The target is a protein from Roseobacteraceae that contains an immunity MXAN-0049 domain. Its binding site is built mostly from strands and loops, and mixes exposed hydrophobic side chains with charges of both signs.

Target sequence: MMIYRPNTAWEDVNAGLRWSENQNPKEDTGPANPSKYMDLDSFTAKPLEHPTFEFIDRYWVVAGGTIDEVGDIFQAFDEKNAVISQRVADIIRQFEPDLHDIVQIPRMWSFGSQQRIERPCYFINVHATARTVDMGRSQIAQITQKNTGREVIRLRALTKEACVVLADAAHGRHLWRDDITLATFMSEELVRALKSAEVRGFNFKECTVITH

Starting minibinder, 68 residues: MKTVIKFKMINALHSLQFELGGEDDIDSLDPADKEKMKKVYLKFREEVKKYPELQEIVEFYDEKLGLN

Backbone model:
């Protein structure tokens, strides 16, 4: 009956991801998340469209860590681009085989090792939504998105007590987003499967689960 | 390596910034949330300051997090 937020364990050795705007992954010359690639940010909770696939094909995705340090998740689902290993993708497909956009990244670079990451990695877009966050009991923020000018509501919770979610959101679901804040959640069953596979790089943060 | 430490710092700060609901915009965070980011930034700041070529990112976070 637990519901989790699938955050990145940032204190572990996995450094963040960058897109290489100059298409030279040996040098770090660009911002971590350029606004022109916002579809890769997964902020809209919509199925991917064609321009996103074109961008994935043209640029390097750069992980800061060495080949041995990179884990199974390179950015949290709530950050910019959710990027996962083959085995994470396989486990997600076992639970929800046709639900998510899971797109192989053709050019991944290890900056720490100065070499290409040859094992398959995937961008994942989670666009299934459900009413999840209890807005009255949770800590939220209204912000203006810098790149669009839109007013949005986001979950602003660092603790279990500040993240209050409805148990019904997990009914028939394993990986989904809240329909208002777009925060990403996982079922207990999926988290147990990921932990049993000993995947690296997740910080699974428990939520406070309530009924209506 | 100087760029590895830069990546680690940026990942940690962006992860916390997004968890606080700030997305791309530190200025949208209230002072208490900026203080949380400042504590994480300080874990990296001394190492990053050793590299003259990284001073631009140090100046950016010093200004945004009230260290200058």
């Amino acid at each position: 009956m637990m519901i989790y937020r699938p955050n990145t364990a940032w204190e572990d050795v996995n450094a963040g991801l960058r897109w290489s705007e100059n298409q030279n992954p040996k040098e770090d010359t660009g911002p971590a998340n350029p606004s022109k690639y916002m579809d890769l940010d997964s902020f809209t909770a919509k199925p991917l469209e064609h321009p996103t696939f074109e961008f994935i094909d043209r640029y390097w995705v750069v992980a800061g860590g060495t080949i041995d340090e990179v884990g199974d998740i390179f950015q949290a689902f709530d950050e910019k681009n959710a990027v996962i290993s083959q085995r994470v993708a396989d486990i997600i497909r076992q639970f929800e085989p046709d639900l998510h956009d899971i797109v192989q990244i053709p050019r991944m670079w290890s900056f720490g090792s100065q070499q290409r990451i040859e094992r398959p990695c995937y961008f994942i877009n989670v666009h299934a939504t459900a009413r999840t966050v209890d807005m009255g009991r949770s800590q939220i923020a209204q912000i203006t998105q810098k790149n669009t000018g839109r007013e949005v509501i986001r979950l602003r919770a660092l603790t279990k007590e500040a993240c209050v979610v409805l148990a019904d959101a997990a009914h028939g679901r394993h990986l989904w987003r809240d329909d208002i804040t777009l925060a990403t959640f996982m079922s207990e069953e999926l988290v147990r499967a990921l932990k049993s596979a000993e995947v690296r790089g997740f910080n699974f943060k428990e939520c406070t689960v309530i009924t209506h | 390596m100087k760029t590895v430490i830069k990546f680690k710092m940026i990942n940690a700060l962006h992860s916390l910034q997004f968890e606080l609901g700030g997305e791309d915009d530190i200025d949208s965070l209230d002072p208490a949330d900026k203080e949380k980011m400042k504590k994480v930034y300080l874990k990296f700041r001394e190492e990053v300051k050793k590299y003259p070529e990284l001073q631009e990112i140090v100046e950016f976070y010093d200004e945004k997090l009230g260290l200058n």

The binder's first helix runs past target Phe111, Arg18, Trp10 and Glu79. The loop after it faces target Arg154 and Arg156, and the second helix reaches target Leu158 and Trp10. Every structure here, like every gain or loss in binding, is a computational estimate rather than a measurement. Each variant makes its changes to the parent sequence, meaning the best binder design so far.

## Variant 1: Lys8Arg+Leu20Arg

Computed against the starting sequence, Lys8Arg+Leu20Arg is negative for binding. Binder Lys8 rests on target Ala15 and forms a salt bridge with Glu69, while binder Leu20 lies against target Leu158. The variant cannot be placed reliably, so its contacts are unknown. Position 8 keeps its charge, which casts some suspicion on the new charge beside a hydrophobic partner at position 20.

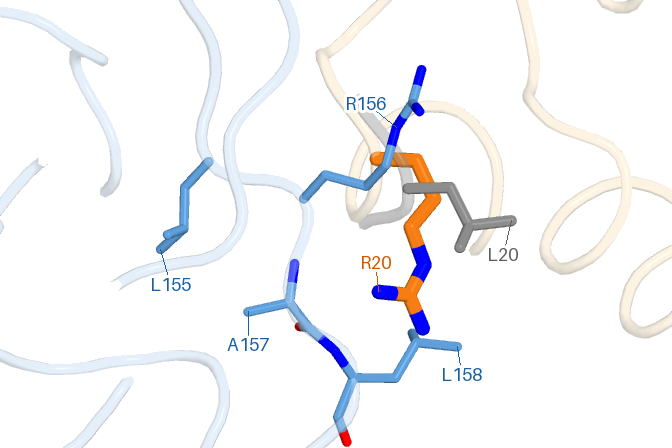
Leu20Arg overlaid on the earlier pose near target Arg156 and Leu158, with the old side chain gray, the new one orange and target residues blue. These views use one predicted model apiece and draw its polar contacts as dashes; only those that persist from model to model count as bonds in the text.

## Variant 2: Phe7Tyr+Glu23Asp

Modelling places Phe7Tyr+Glu23Asp above the parent sequence. Binder Tyr7 stays against target Arg18 and Gly64, trades Val62 and Phe111 for Gly16, and adds a hydrogen bond to Arg18. The shorter binder Asp23 keeps the salt bridge to target Arg154, gives up a hydrogen bond to Gln145 and settles against Phe43 and Ile143. Either change could explain the gain, and both are carried forward.

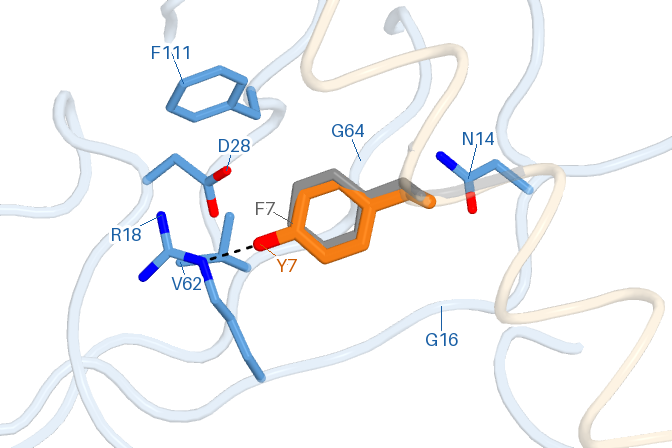
Phe7Tyr among target Gly16, Arg18, Val62, Gly64 and Phe111.

## Variant 3: Ala12Ile+Leu20Glu

The predicted affinity of Ala12Ile+Leu20Glu sinks far below that of the parent sequence. Binder Ala12 sits against target Trp10, and binder Leu20 against target Leu158. No dependable complex emerges after the changes. A branched isoleucine may crowd the tryptophan, or glutamate may be a poor neighbour for the target's leucine.

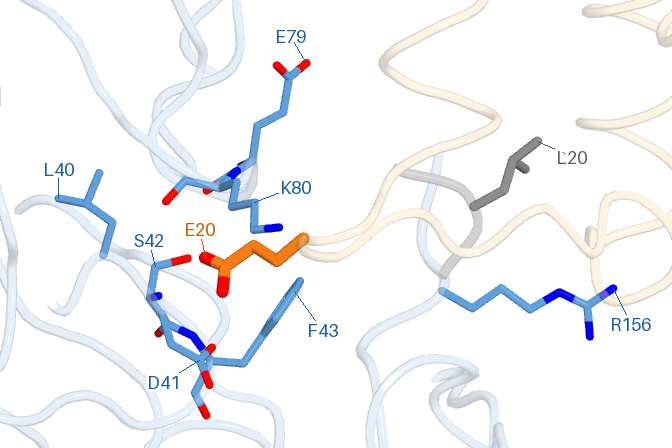
Leu20Glu overlaid on the earlier pose, with target Phe43, Glu79, Lys80 and Arg156.

## Variant 4: Ala12Val+Ser15Asp

Predicted affinity goes down for Ala12Val+Ser15Asp. Binder Val12 meets target Trp10 as alanine does. Binder Ser15 only grazes target Glu79, and aspartate there brings like charges together, a plausible source of repulsion. Farther away, binder Asp25 loses its salt bridge to target Lys146.

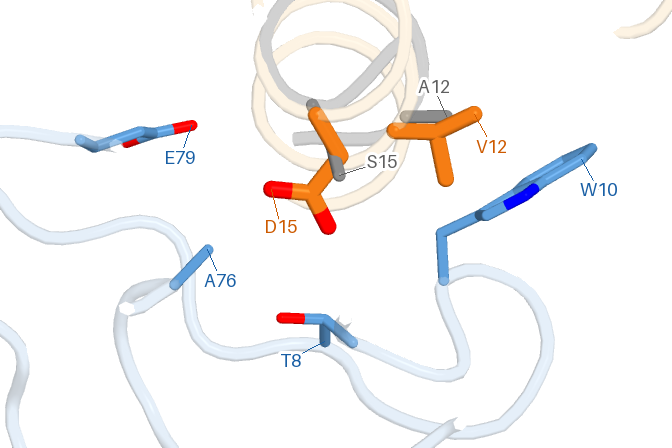
Ala12Val+Ser15Asp beside target Trp10 and Glu79.

## Variant 5: Ala12Met+Ser15Val

In the prediction, Ala12Met+Ser15Val seems to hurt binding. Binder Met12 keeps the contact with target Trp10, and binder Val15 now leans on that ring too, replacing serine's slight contact with target Glu79. More hydrophobic surface is not automatically better: one or both positions may prefer a small side chain.

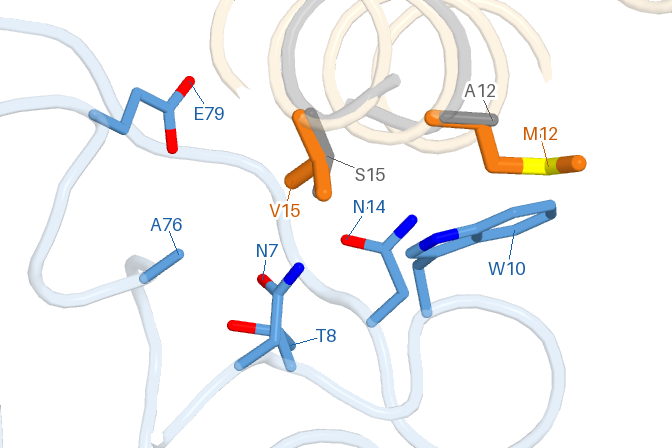
Ala12Met+Ser15Val with target Thr8, Trp10 and Glu79.

## Variant 6: Tyr7Asp+Glu19Val

Compared with the parent sequence, Tyr7Asp+Glu19Val is computed to be strongly negative for binding. It removes the binder ring that lies on target Gly16, Arg18 and Gly64. It also removes binder Glu19, which hydrogen-bonds to target Asn7, touches Leu158 and pairs with Lys205. The new arrangement is uncertain, but valine cannot reproduce a carboxylate's polar interactions.

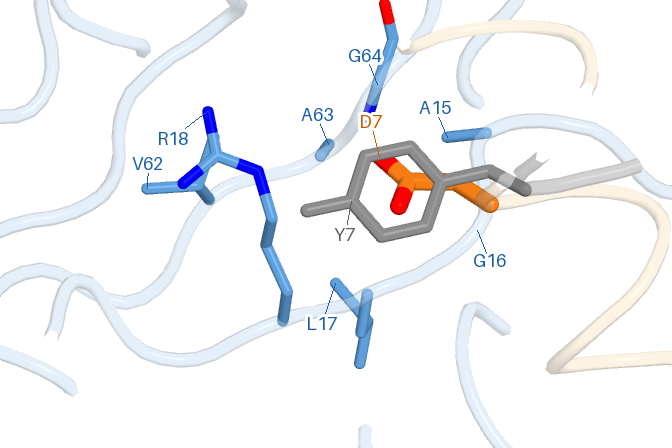
Tyr7Asp with target Gly16, Arg18 and Gly64.

## Variant 7: Tyr7Leu+Ser15Lys

The calculation puts Tyr7Leu+Ser15Lys below the parent sequence. Binder Leu7 still touches target Arg18, but loses tyrosine's hydrogen bond and its contacts with target Gly16 and Gly64. A flat ring probably covers these glycines better. Binder Lys15 lies against target Trp10 and forms no salt bridge with Glu79, so a nearby opposite charge does not guarantee pairing.

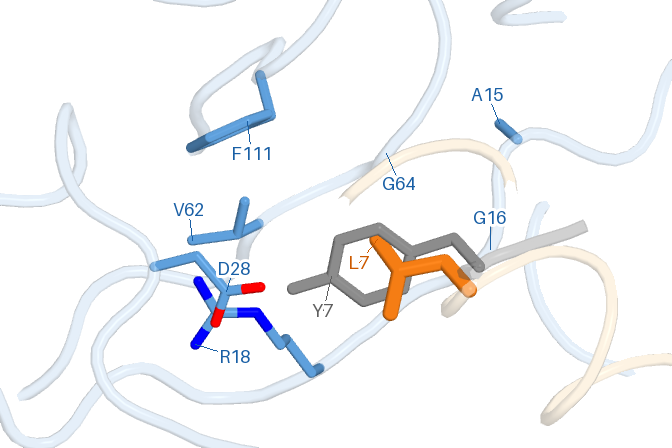
Tyr7Leu near target Gly16, Arg18 and Gly64.

## Variant 8: Lys8Ser+Asp25Glu

The modelled affinity of Lys8Ser+Asp25Glu falls far below that of the parent sequence. Both positions hold salt bridges in the parent: binder Lys8 with target Glu69, and binder Asp25 with target Lys146. The variant has no trustworthy placement. Serine cannot make the first bridge, and the longer glutamate might misalign the second.

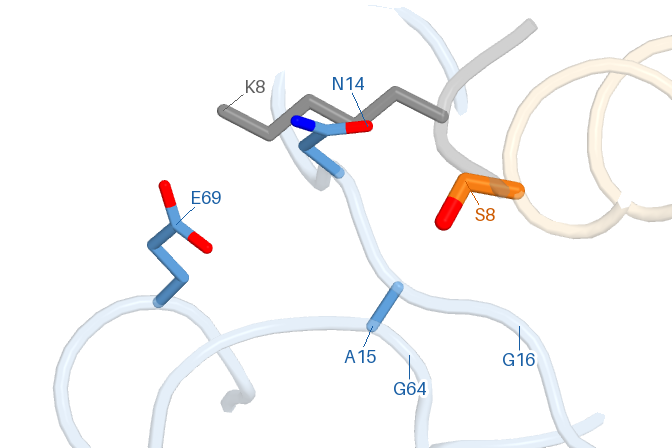
Lys8Ser with target Asn14, Ala15 and Glu69.

## Variant 9: Tyr7Gln+Asn11Phe

Predicted affinity drops sharply for Tyr7Gln+Asn11Phe. In the parent sequence, binder Tyr7 covers target Gly16, Arg18 and Gly64, while binder Asn11 fits against target Ala15 and Gly16. Without a reliable model of the variant, we can only infer that the ring is missed at position 7, or that phenylalanine is too bulky at position 11.

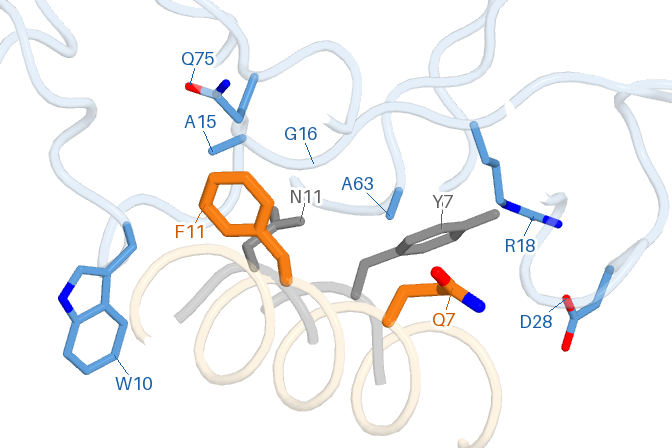
Tyr7Gln+Asn11Phe with target Ala15, Gly16 and Arg18.

## Variant 10: His14Lys+Asp23Glu

As modelled, His14Lys+Asp23Glu appears to weaken binding. Binder Lys14, like histidine, only brushes target Glu79. Binder Glu23 keeps the bridge to target Arg154 and regains the hydrogen bond to Gln145, but leaves Ile143. Together with variant 2, this suggests a preference for the shorter acid, although neither variant tests it alone.

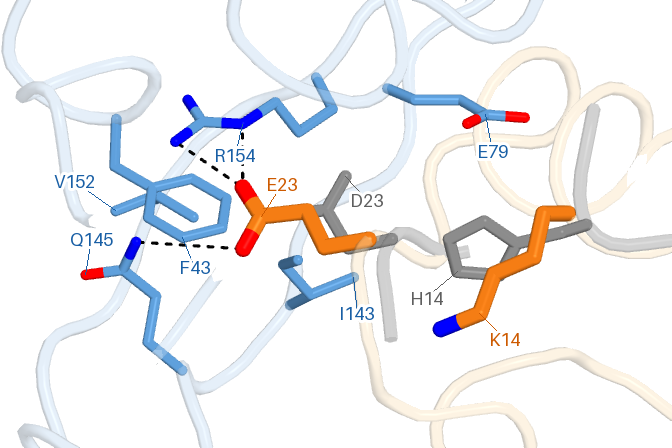
His14Lys+Asp23Glu with target Glu79, Ile143, Gln145 and Arg154.

## Variant 11: Tyr7Asp+Gly22Phe

The computed effect of Tyr7Asp+Gly22Phe on binding is negative. Binder Asp7 gains a salt bridge to target Arg18 and stays on Gly64, but loses Gly16. Binder Phe22 hardly reaches target Ile143, much like glycine. Elsewhere, binder Lys6 loses its bridge to target Asp28, and binder Asp23 no longer nestles against target Ile143 and Arg154. These losses may outweigh the new charge pair.

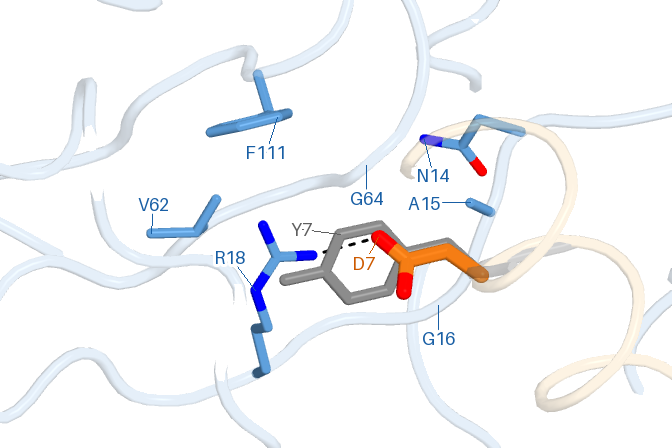
Tyr7Asp beside target Gly16, Arg18 and Gly64.

## Variant 12: His14Phe+Asp33Glu

Modelling places His14Phe+Asp33Glu far above the parent sequence. Binder Phe14 lies against target Glu79, which histidine scarcely reaches. Binder Glu33 keeps the salt bridge to target Arg156 and, probably through its extra length, also presses against that arginine and Leu158.

Elsewhere, binder Lys8 meets target Asn14, binder Glu19 gains a backbone hydrogen bond to target Arg5, and binder Leu20 eases off target Leu158. A closer overall fit may explain the gain, but the credit cannot be divided. Both changes join the parent sequence.

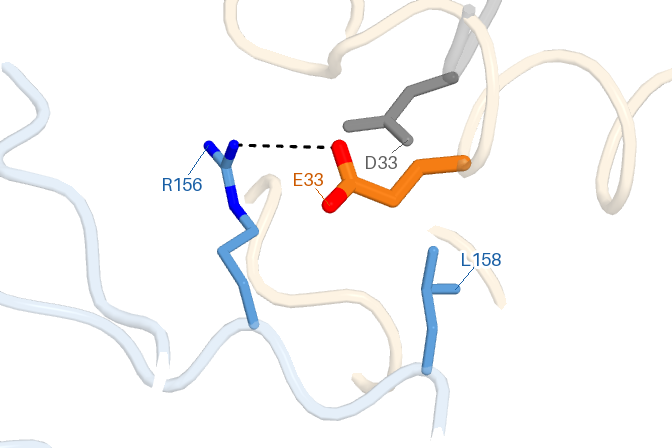
Asp33Glu with target Arg156 and Leu158.

## Variant 13: Asp24Leu+Asp30Asn

The affinity of Asp24Leu+Asp30Asn is expected to sink far below that of the new parent sequence. Binder Asp24 rests on target Gln145 and Lys146 and hydrogen-bonds to the backbone of Lys146 and Asn147, whereas binder Asp30 only skims target Arg156. Neither replacement holds a lasting contact. The binder shifts, breaking the hydrogen bonds from its Ser15 to target Glu79 and from its Glu19 to target Thr8. New contacts form, but apparently do not compensate.

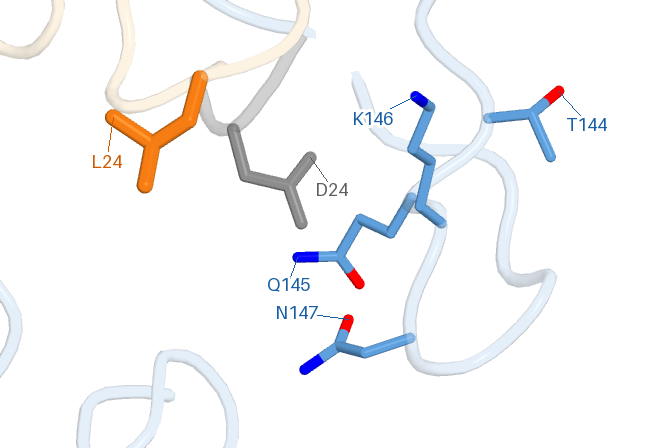
Asp24Leu near target Gln145, Lys146 and Asn147.

## Variant 14: Lys36Gln+Lys43Leu

Predicted affinity goes up for Lys36Gln+Lys43Leu. Binder Lys36 sits near the similarly charged target Lys205, while neutral Gln36 rests on target Leu158. Binder Leu43 gives up lysine's salt bridge to target Glu11 and finds no stable partner. Relief of repulsion at position 36 plausibly outweighs that loss, though the changes are not tested separately. Both are carried forward.

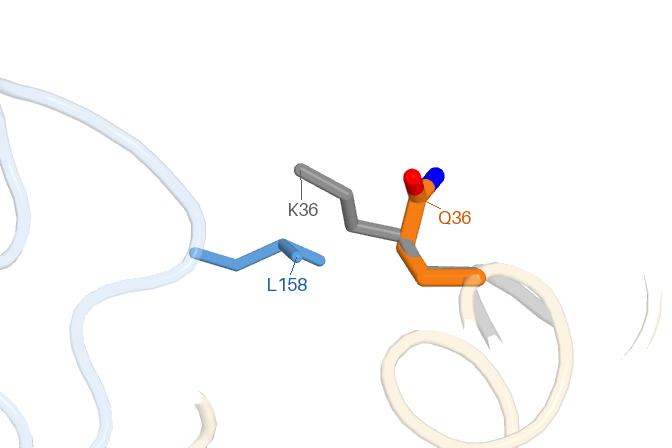
Lys36Gln beside target Leu158.

## Variant 15: Asp23Gly+Ala32Ser

In the model, Asp23Gly+Ala32Ser seems to hurt binding badly. Binder Asp23 now touches target Ile143, hydrogen-bonds to Gln145 and pairs with Arg154; glycine retains only a faint contact with that arginine. Neighbouring binder Asp24 also loses its packing against target Gln145 and Lys146. Binder Ser32 forfeits just a marginal contact with target Leu158, so position 23 is the likelier cause.

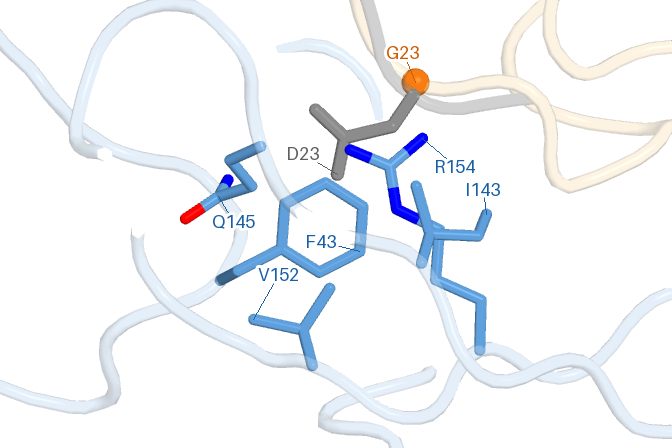
Asp23Gly with target Ile143, Gln145 and Arg154.

## Variant 16: Phe14Lys+Asp24Arg

Computed against the parent sequence, Phe14Lys+Asp24Arg is strongly negative for binding. Despite its complementary charge, binder Lys14 makes less contact with target Glu79 than phenylalanine does. Binder Arg24 abandons the backbone of target Lys146 and Asn147, lying instead on Ile143 and close to Arg156. Lost hydrogen bonds and charge repulsion may both contribute.

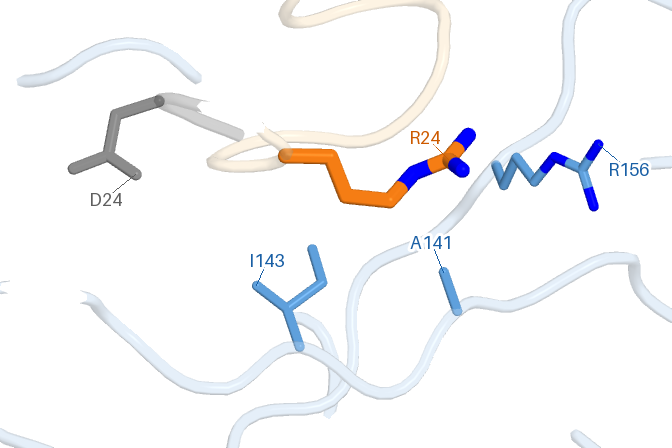
Asp24Arg near target Ile143 and Arg156, with the old binder overlaid on the new pose.

## Variant 17: Glu19Asp+Leu20Thr

The prediction puts Glu19Asp+Leu20Thr far below the parent sequence. Binder Glu19 fits against target Asn7 and Ala76 and hydrogen-bonds to Thr8 and, through its own backbone, to Arg5. Binder Leu20 lightly touches target Leu155, Arg156 and Leu158. The variant yields no convincing complex. Aspartate may be too short, but every variant replacing Leu20 also lacks a reliable placement, so either change could be responsible.

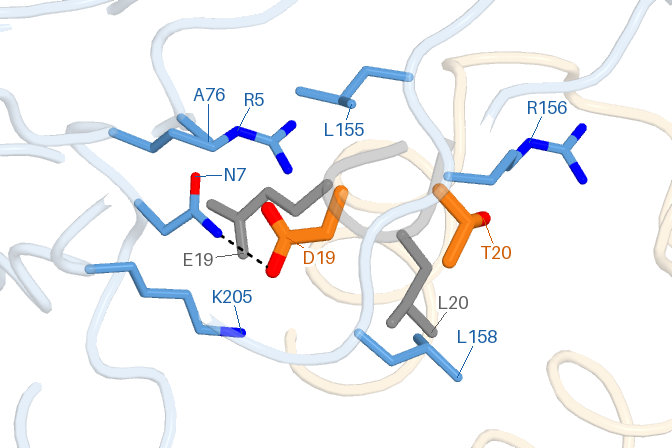
Glu19Asp+Leu20Thr with target Arg5, Asn7, Ala76 and Leu158.

## What the predictions favor

The best design is variant 14, which carries Phe7Tyr+His14Phe+Glu23Asp+Asp33Glu+Lys36Gln+Lys43Leu. Its interface is modelled with confidence, and its predicted binding is far better than that of the starting design.

Final sequence: MKTVIKYKMINALFSLQFELGGDDDIDSLDPAEKEQMKKVYLLFREEVKKYPELQEIVEFYDEKLGLN

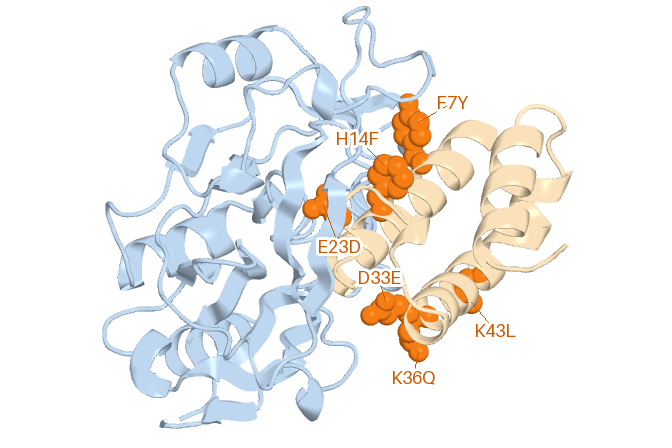
The final complex, with the target pale blue, the binder pale orange and side chains that differ from the start as orange spheres.

Because the changes come in pairs, preferences at single positions are inferences. Along the binder's first helix, the predictions favor tyrosine at 7 against target Arg18 and Gly64, lysine at 8 for target Glu69, phenylalanine at 14 against target Glu79, and glutamate at 19 reaching target Thr8. In the binder's loop they favor aspartates at 23, 24 and 25, which meet target Arg154, the backbone around Asn147, and Lys146, respectively. On the second helix they favor glutamate at 33 for target Arg156 and neutral glutamine at 36 against target Leu158.

The predictions argue against enlarging binder Asn11, Ala12 or Ser15, making Leu20 polar or charged, or removing the ring at position 7. They also discourage lysine at 14 or 15 as a partner for target Glu79, and any loss of the short loop acids that face the target's basic patch.